Client: The target is a bacterial zinc-binding protein: MNAPQKTDKSFPLVYSCSGCSSAAQTANKVAIVLDREHVAEMSCIAGVGGDVPKLVKVAKSGRPIIGIDGCALACVKNVLRRHGVEPAVWHELSQYEVEKIYGQDYDPENVAKVTAIVKESLSVLDC

The starting nanobody, numbered sequentially along its chain: QVQLQESGGGLVQAGGSLRLSCAASGRYAHFLSYGWFRQAPGKEREFVAAILVAIGTTKYVDSVKGRFTISRDNSKNTVYLEMNSLKPEDTAVYYCGATLYAGADPDSIDYYSYWGQGTQVTVSS

The two are predicted to dock like this:
Amino acid sequence: MNAPQKTDKSFPLVYSCSGCSSAAQTANKVAIVLDREHVAEMSCIAGVGGDVPKLVKVAKSGRPIIGIDGCALACVKNVLRRHGVEPAVWHELSQYEVEKIYGQDYDPENVAKVTAIVKESLSVLDC
Amino acid sequence: QVQLQESGGGLVQAGGSLRLSCAASGRYAHFLSYGWFRQAPGKEREFVAAILVAIGTTKYVDSVKGRFTISRDNSKNTVYLEMNSLKPEDTAVYYCGATLYAGADPDSIDYYSYWGQGTQVTVSS
């Protein structure tokens, strides 16, 4: 009888903005990297913004949240706050000298830099 | 549980110098930003200086630029405020704030989630 394998570790949630600029794409790629490395579980910010009940419930679950926004408009932070949810850790990428350029993909060097910064901050989440 | 403790305040003559320290303790003492604020009697708490830890970016209120320097000791979870050329107008209780947010508003009180109890700085003529 096979039981599903599950890690004993509870992952924090990560939400990224999803715009088309290089900064938004950097935020999104960082979230994907964290998820693929089993450091965080990426969840859908669009579902929270659209008031999809199951996705709002995940956001309100009490799990620590890492928020990553590509610019000062802070769409992730604002979407979460509309539901009374505060990220435990929040990063706005212009603070890290990540340029917002429309029509351009992320720079892999910026993804690596931001990933390292975000991972350093995760020690505060007891993960 | 996180605690911030300020130290280094005191009485100093105008033109003198002080170094304030803000020590973060507890299991979650890896903040993204620190800020110094001050409150003179009868006034609201006002922004003095802030540092973003990851890349060392700083911000200062205009009245202290060139006189005050905020810095961090990478090995001790301690933030400093070096205060030079002190004036009687700098007299206040100085508070250290900390946050797990890296954003554009480090000069706002609401940006910080953790606060120390303050240290008194008195600058006499």

Consultant: All structures and binding effects discussed here are computed, not measured.

Client: The first mutant carries Y28F and Y101L. The binder's Tyr28, in CDR1, grazes target Ser123 and Val124. Tyr101, in CDR3, hydrogen-bonds to target Glu86 and the Pro87 backbone and lies against Pro87, Val89 and Trp90. Estimate whether the pair improves, impairs or maintains binding.

Consultant: It likely impairs binding severely. Phe28 rests on target Val124 and Cys127, but Leu101 keeps only Trp90. Losing tyrosine's ring and hydrogen-bonding hydroxyl there is the probable cause.

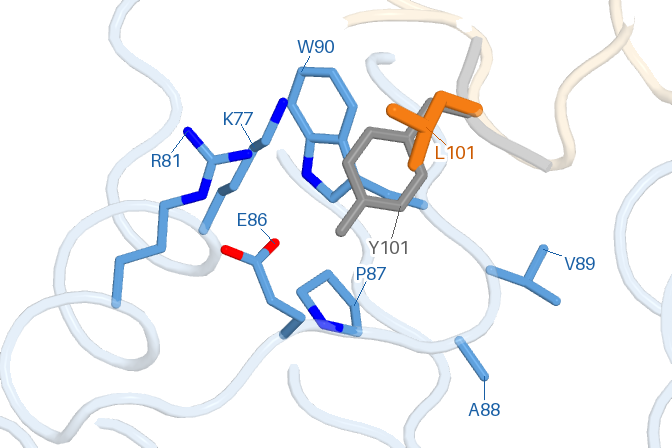
Y101L near target Glu86, Pro87 and Trp90, with the old side chain gray, the new one orange and target residues blue. In every panel, a dashed line is a polar contact in that particular model; a bond that most other predictions lack is treated as absent in the text.

Client: Ile55, in CDR2, touches target Tyr96 and Glu97, while Gly103, in CDR3, skims target Trp90, Glu92 and Gln95. Tell me if I55L with G103L compromises binding.

Consultant: Yes, predicted binding is badly compromised, and no reliable bound arrangement emerges. Position 103 may lack room for leucine, though either substitution could be responsible.

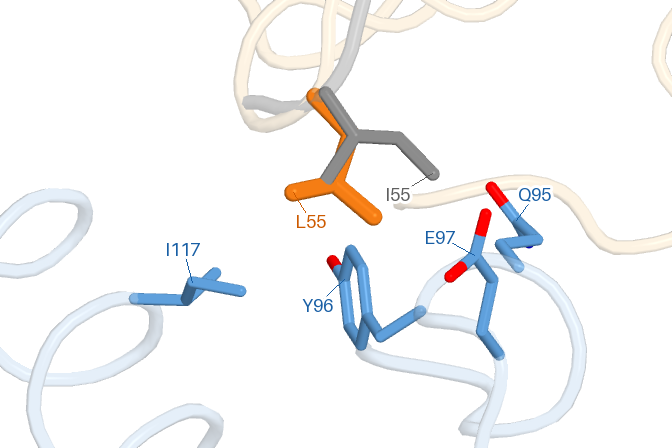
I55L beside target Tyr96 and Glu97.

Client: Next come H30K and A104S. His30, in CDR1, brushes target Ser123 and Val124; Ala104, in CDR3, brushes target Gln95. My claim is that this mutant and the starting design bind about equally. True or false?

Consultant: False; the mutant is predicted to bind better and becomes the working design. Lys30 forms a salt bridge with target Glu120, and Ser104 hydrogen-bonds to target Glu92 through backbone and side chain. Both give an acidic residue a partner, so both may help.

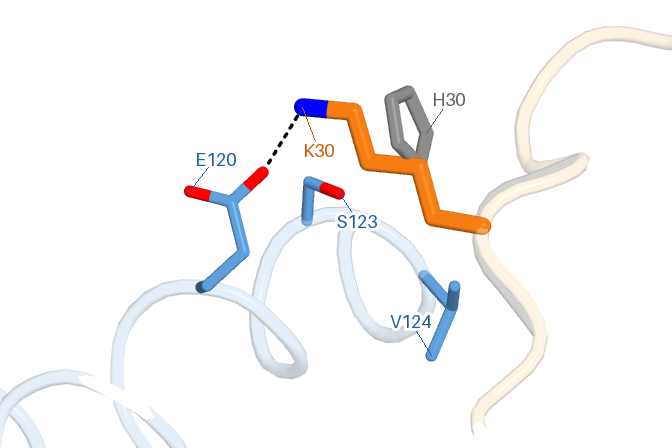
H30K near target Glu120, Ser123 and Val124.

Client: Arg27, in CDR1, grazes target Asp126 and Cys127, and Ser104 has those Glu92 bonds. Is the binder improved by R27Y and S104R?

Consultant: It appears not; predicted binding worsens. Tyr27 makes only glancing contacts. Arg104 forms a salt bridge with target Glu92 and reaches Ala72 and Ser94, but the backbone bond disappears. Compact serine may fit better, though the contacts don't settle it.

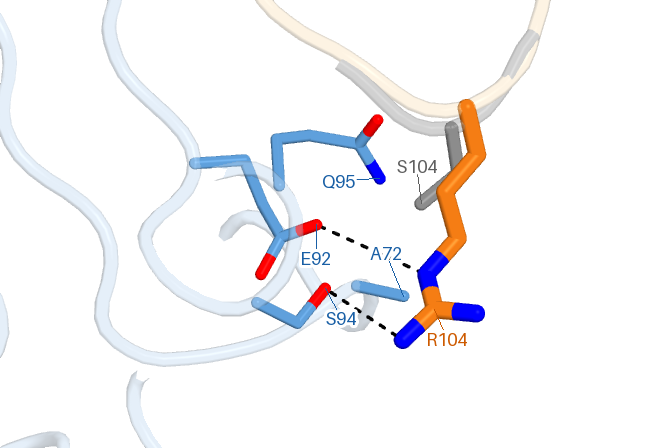
S104R among target Ala72, Glu92 and Ser94.

Client: In CDR3, Leu100 sits against target Val89 and Val124 and pairs its backbone with Trp90; Tyr111 has no lasting contact. What happens with L100Y and Y111F?

Consultant: Binding probably improves, and both substitutions join the working design. Tyr100 keeps the same partners, and Phe111 makes no lasting contact either. Elsewhere, Tyr28 gains a hydrogen bond to target Asp126, and Tyr101 reaches target Lys77. The larger ring at 100 may settle the loops, but the credit can't be divided.

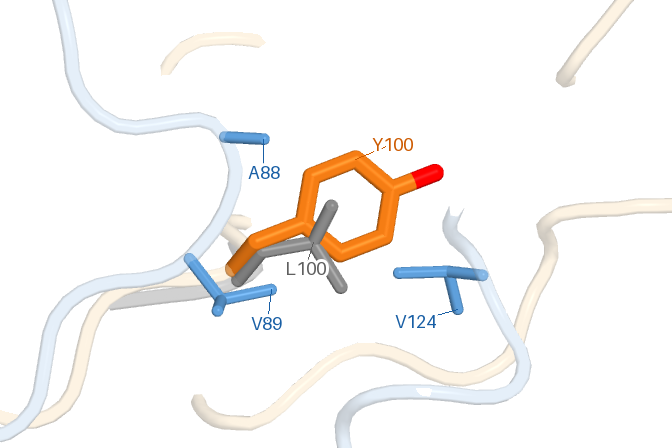
L100Y beside target Val89 and Val124.

Client: Tyr28 now touches target Val124 and bonds to Asp126, while Leu52, in CDR2, leans on target Gln95 and Tyr96. I'd welcome your opinion on whether Y28L with L52K pushes affinity up or down.

Consultant: Down, by prediction. Leu28 touches target Val124 and Cys127 but loses the Asp126 bond. Lys52 hydrogen-bonds to target Gln95 and leaves Tyr96, which the binder's Ala54 picks up. Placing a charge there without an acidic partner may be costly.

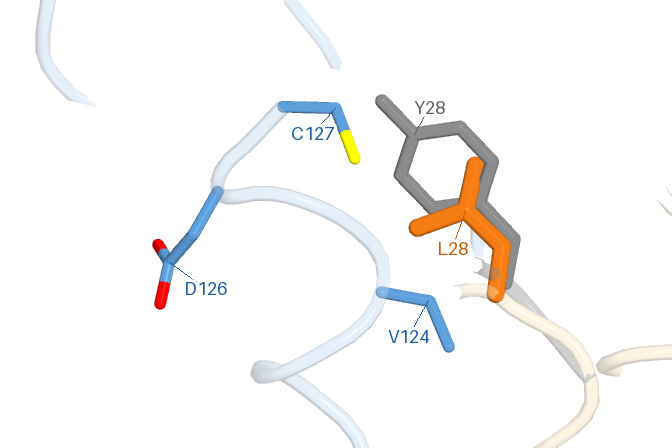
Y28L near target Val124, Asp126 and Cys127.

Client: In the working design, Arg27 forms a salt bridge with target Asp126, and Gly103 still skims target Trp90, Glu92 and Gln95. Estimate the effect of R27G and G103E.

Consultant: They likely impair binding. Glu103 pairs with target Lys77 and touches Trp90, but the Asp126 bridge goes, as do Tyr28's contacts with target Val124 and Asp126. Lys30 gains contacts at target Ser121 and Val124, suggesting a CDR1 shift that the new bridge doesn't repay.

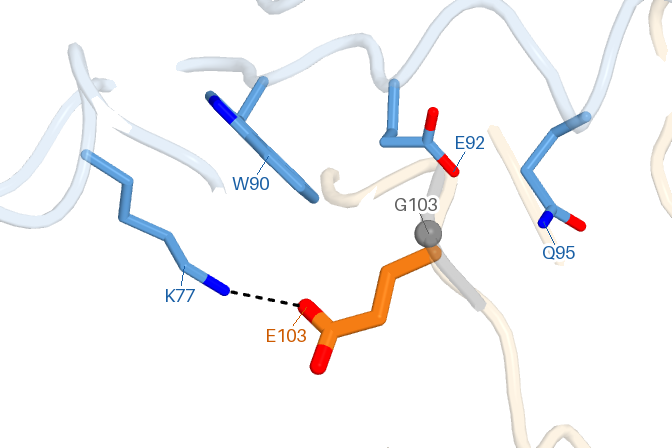
G103E near target Lys77, Trp90 and Glu92.

Client: Leu32, in CDR1, nestles against target His91 and Ser121. Tell me if L32F compromises binding when paired with G103P, at that same lightly touching glycine.

Consultant: Yes, heavily, in the prediction; the mutant finds no dependable placement. Phenylalanine may be too bulky, or proline, which restricts the backbone and lacks an amide hydrogen, may distort CDR3.

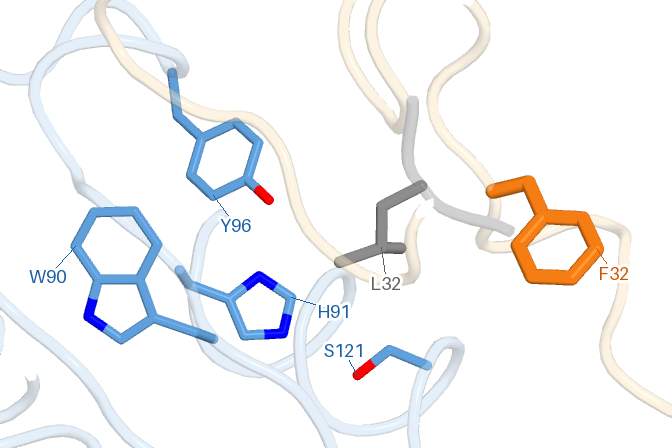
L32F near target His91 and Ser121, with the mutant laid onto the earlier design's pose.

Client: Ala54, in CDR2, touches target Ile117. Tyr101 bonds to target Glu86 and Pro87 and contacts Lys77, Val89 and Trp90. True or false: the A54L, Y101R mutant binds about as well as the working design?

Consultant: False; it is predicted to bind far worse. Arg101 pairs with target Glu86 but sits near the positive Lys77 and Arg81, which probably repel it. Leu54 moves onto target Glu120 and Ser121, and both Lys30's salt bridge and Tyr28's hydrogen bond are lost.

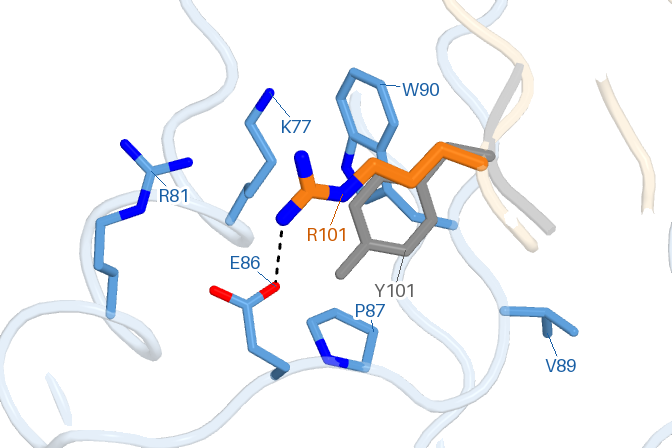
Y101R among target Lys77, Arg81 and Glu86.

Client: Tyr100 covers target Val89 and Val124, next to Tyr101 with its bonds to target Glu86 and Pro87. Is the binder improved by Y100S and Y101Q?

Consultant: It appears not; modelled binding weakens. Ser100 keeps its backbone pairing and bonds to the target's Ala88 backbone, but loses Val124. Gln101 bonds to target Lys77 and keeps Trp90, giving up Glu86 and Pro87. The new hydrogen bonds apparently can't replace two rings' worth of contact.

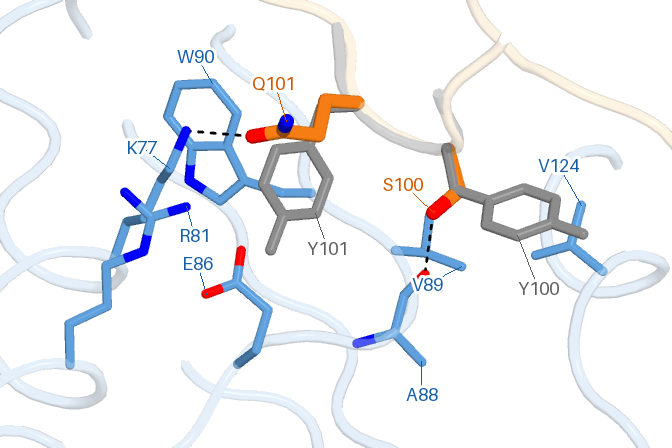
Y100S and Y101Q near target Lys77, Ala88, Val89 and Trp90.

Client: Lys30 pairs with target Glu120. Ala102, in CDR3, makes backbone bonds to target Trp90 and Glu92 and touches Tyr96. What happens with K30Q and A102L?

Consultant: Binding probably deteriorates sharply. Neutral Gln30 loses the salt bridge. Leu102 keeps the backbone bonds and adds target Gln95, but Leu32, Leu52 and Ala54 lose target His91, Tyr96 and Ile117, respectively. The extra bulk may push the neighboring loops away.

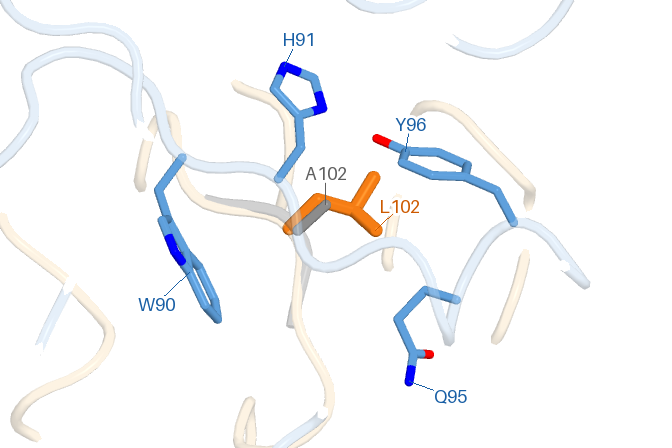
A102L among target Trp90, His91, Gln95 and Tyr96.

Client: The working design still has Tyr28 on target Val124 and Asp126, and Leu52 on target Gln95 and Tyr96. Do Y28R and L52G push affinity up or down?

Consultant: Up, as computed, so both are carried forward. Arg28 hydrogen-bonds to the target's Val124 backbone. Gly52 makes no lasting contact, yet Ala54 and Ile55 gain target Tyr96, and Thr57 bonds to the target's Gln95 backbone. Removing a side chain may let CDR2 settle closer, though Arg28 could contribute too.

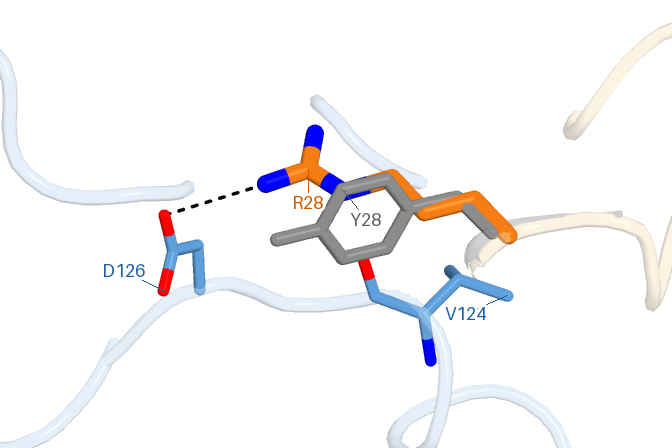
Y28R near target Val124 and Asp126.

Client: Arg28 has that Val124 bond, and Tyr100 lies on target Val89 and Val124. Estimate what R28Q and Y100Q do to binding.

Consultant: They likely impair it. Both glutamines keep their predecessors' partners, so the contacts explain little, although Gly103 loses a backbone bond it now makes to target Gln95. Polar glutamine may suit the two valines less well than an aromatic ring.

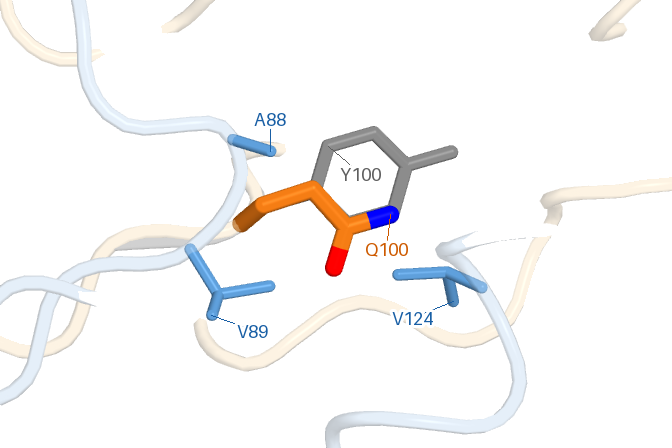
Y100Q beside target Ala88, Val89 and Val124.

Client: Ala102 now touches target Gln95 and Tyr96, besides making its backbone bonds. Tell me if A102N compromises binding when R28I also replaces the arginine bonded to target Val124.

Consultant: Yes, predicted binding suffers. Ile28 touches Val124 without the hydrogen bond. Asn102 adds a bond to target Tyr96, but Gly103 again loses its Gln95 bond. Those losses, or crowding at 102, may outweigh the gain.

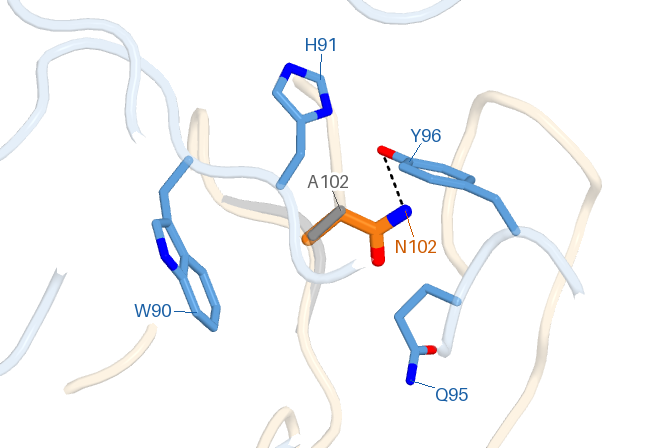
A102N near target Trp90, Gln95 and Tyr96.

Client: Ala29, in CDR1, has no lasting contact, and Ala54 touches target Tyr96 and Ile117. I claim that A29S with A54L leaves binding about equal. True or false?

Consultant: False; the mutant is expected to bind worse. Ser29 only grazes target Cys127. Leu54 again moves to target Glu120 and Ser121, and Lys30's salt bridge again disappears, suggesting that leucine intrudes on it. Leu32 also loses target His91, and Ile55 loses Glu97.

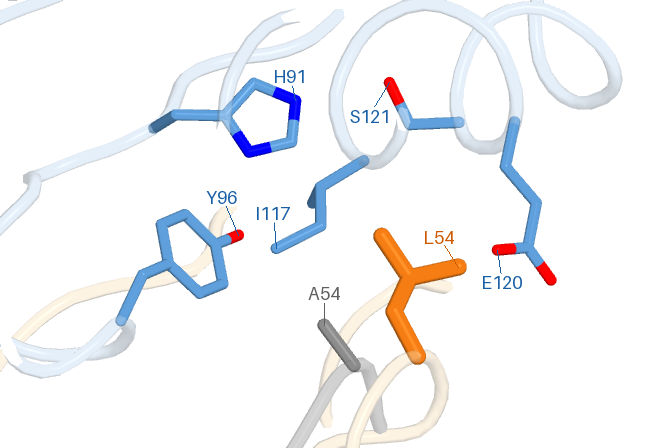
A54L near target Tyr96, Ile117, Glu120 and Ser121.

Client: Which design comes out best overall?

Consultant: The one carrying Y28R, H30K, L52G, L100Y, A104S and Y111F. It has a confidently modelled interface and is predicted to bind far better than the start: QVQLQESGGGLVQAGGSLRLSCAASGRRAKFLSYGWFRQAPGKEREFVAAIGVAIGTTKYVDSVKGRFTISRDNSKNTVYLEMNSLKPEDTAVYYCGATYYAGSDPDSIDFYSYWGQGTQVTVSS

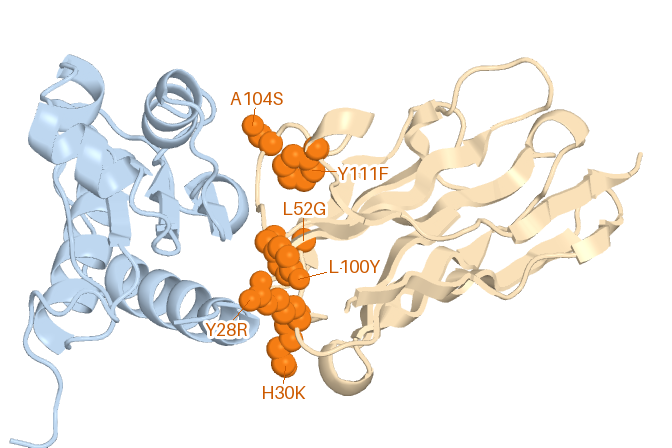
The final complex, with the target pale blue, the binder pale orange and side chains that differ from the start as orange spheres.

Client: What does this target want from a binder?

Consultant: The predictions favor a CDR3 that pairs its backbone, at positions 100 and 102, with the target strand at Trp90 and Glu92. They favor tyrosine at 100 over the target's valines and at 101 for target Glu86 and Pro87, followed by small residues: Ala102, Gly103 and a Ser104 that bonds to target Glu92.

In CDR1, they favor Lys30 opposite target Glu120, Leu32 against target His91, and Arg28 bonding to the target's Val124 backbone. In CDR2, Gly52 and Ala54 appear to leave room for close contact around target Gln95 and Tyr96.

They disfavor bulk at 54, 102 and 103, and replacing Tyr101, particularly with a positive charge near target Lys77 and Arg81. Every substitution came with a partner, so these single-position preferences remain inferences.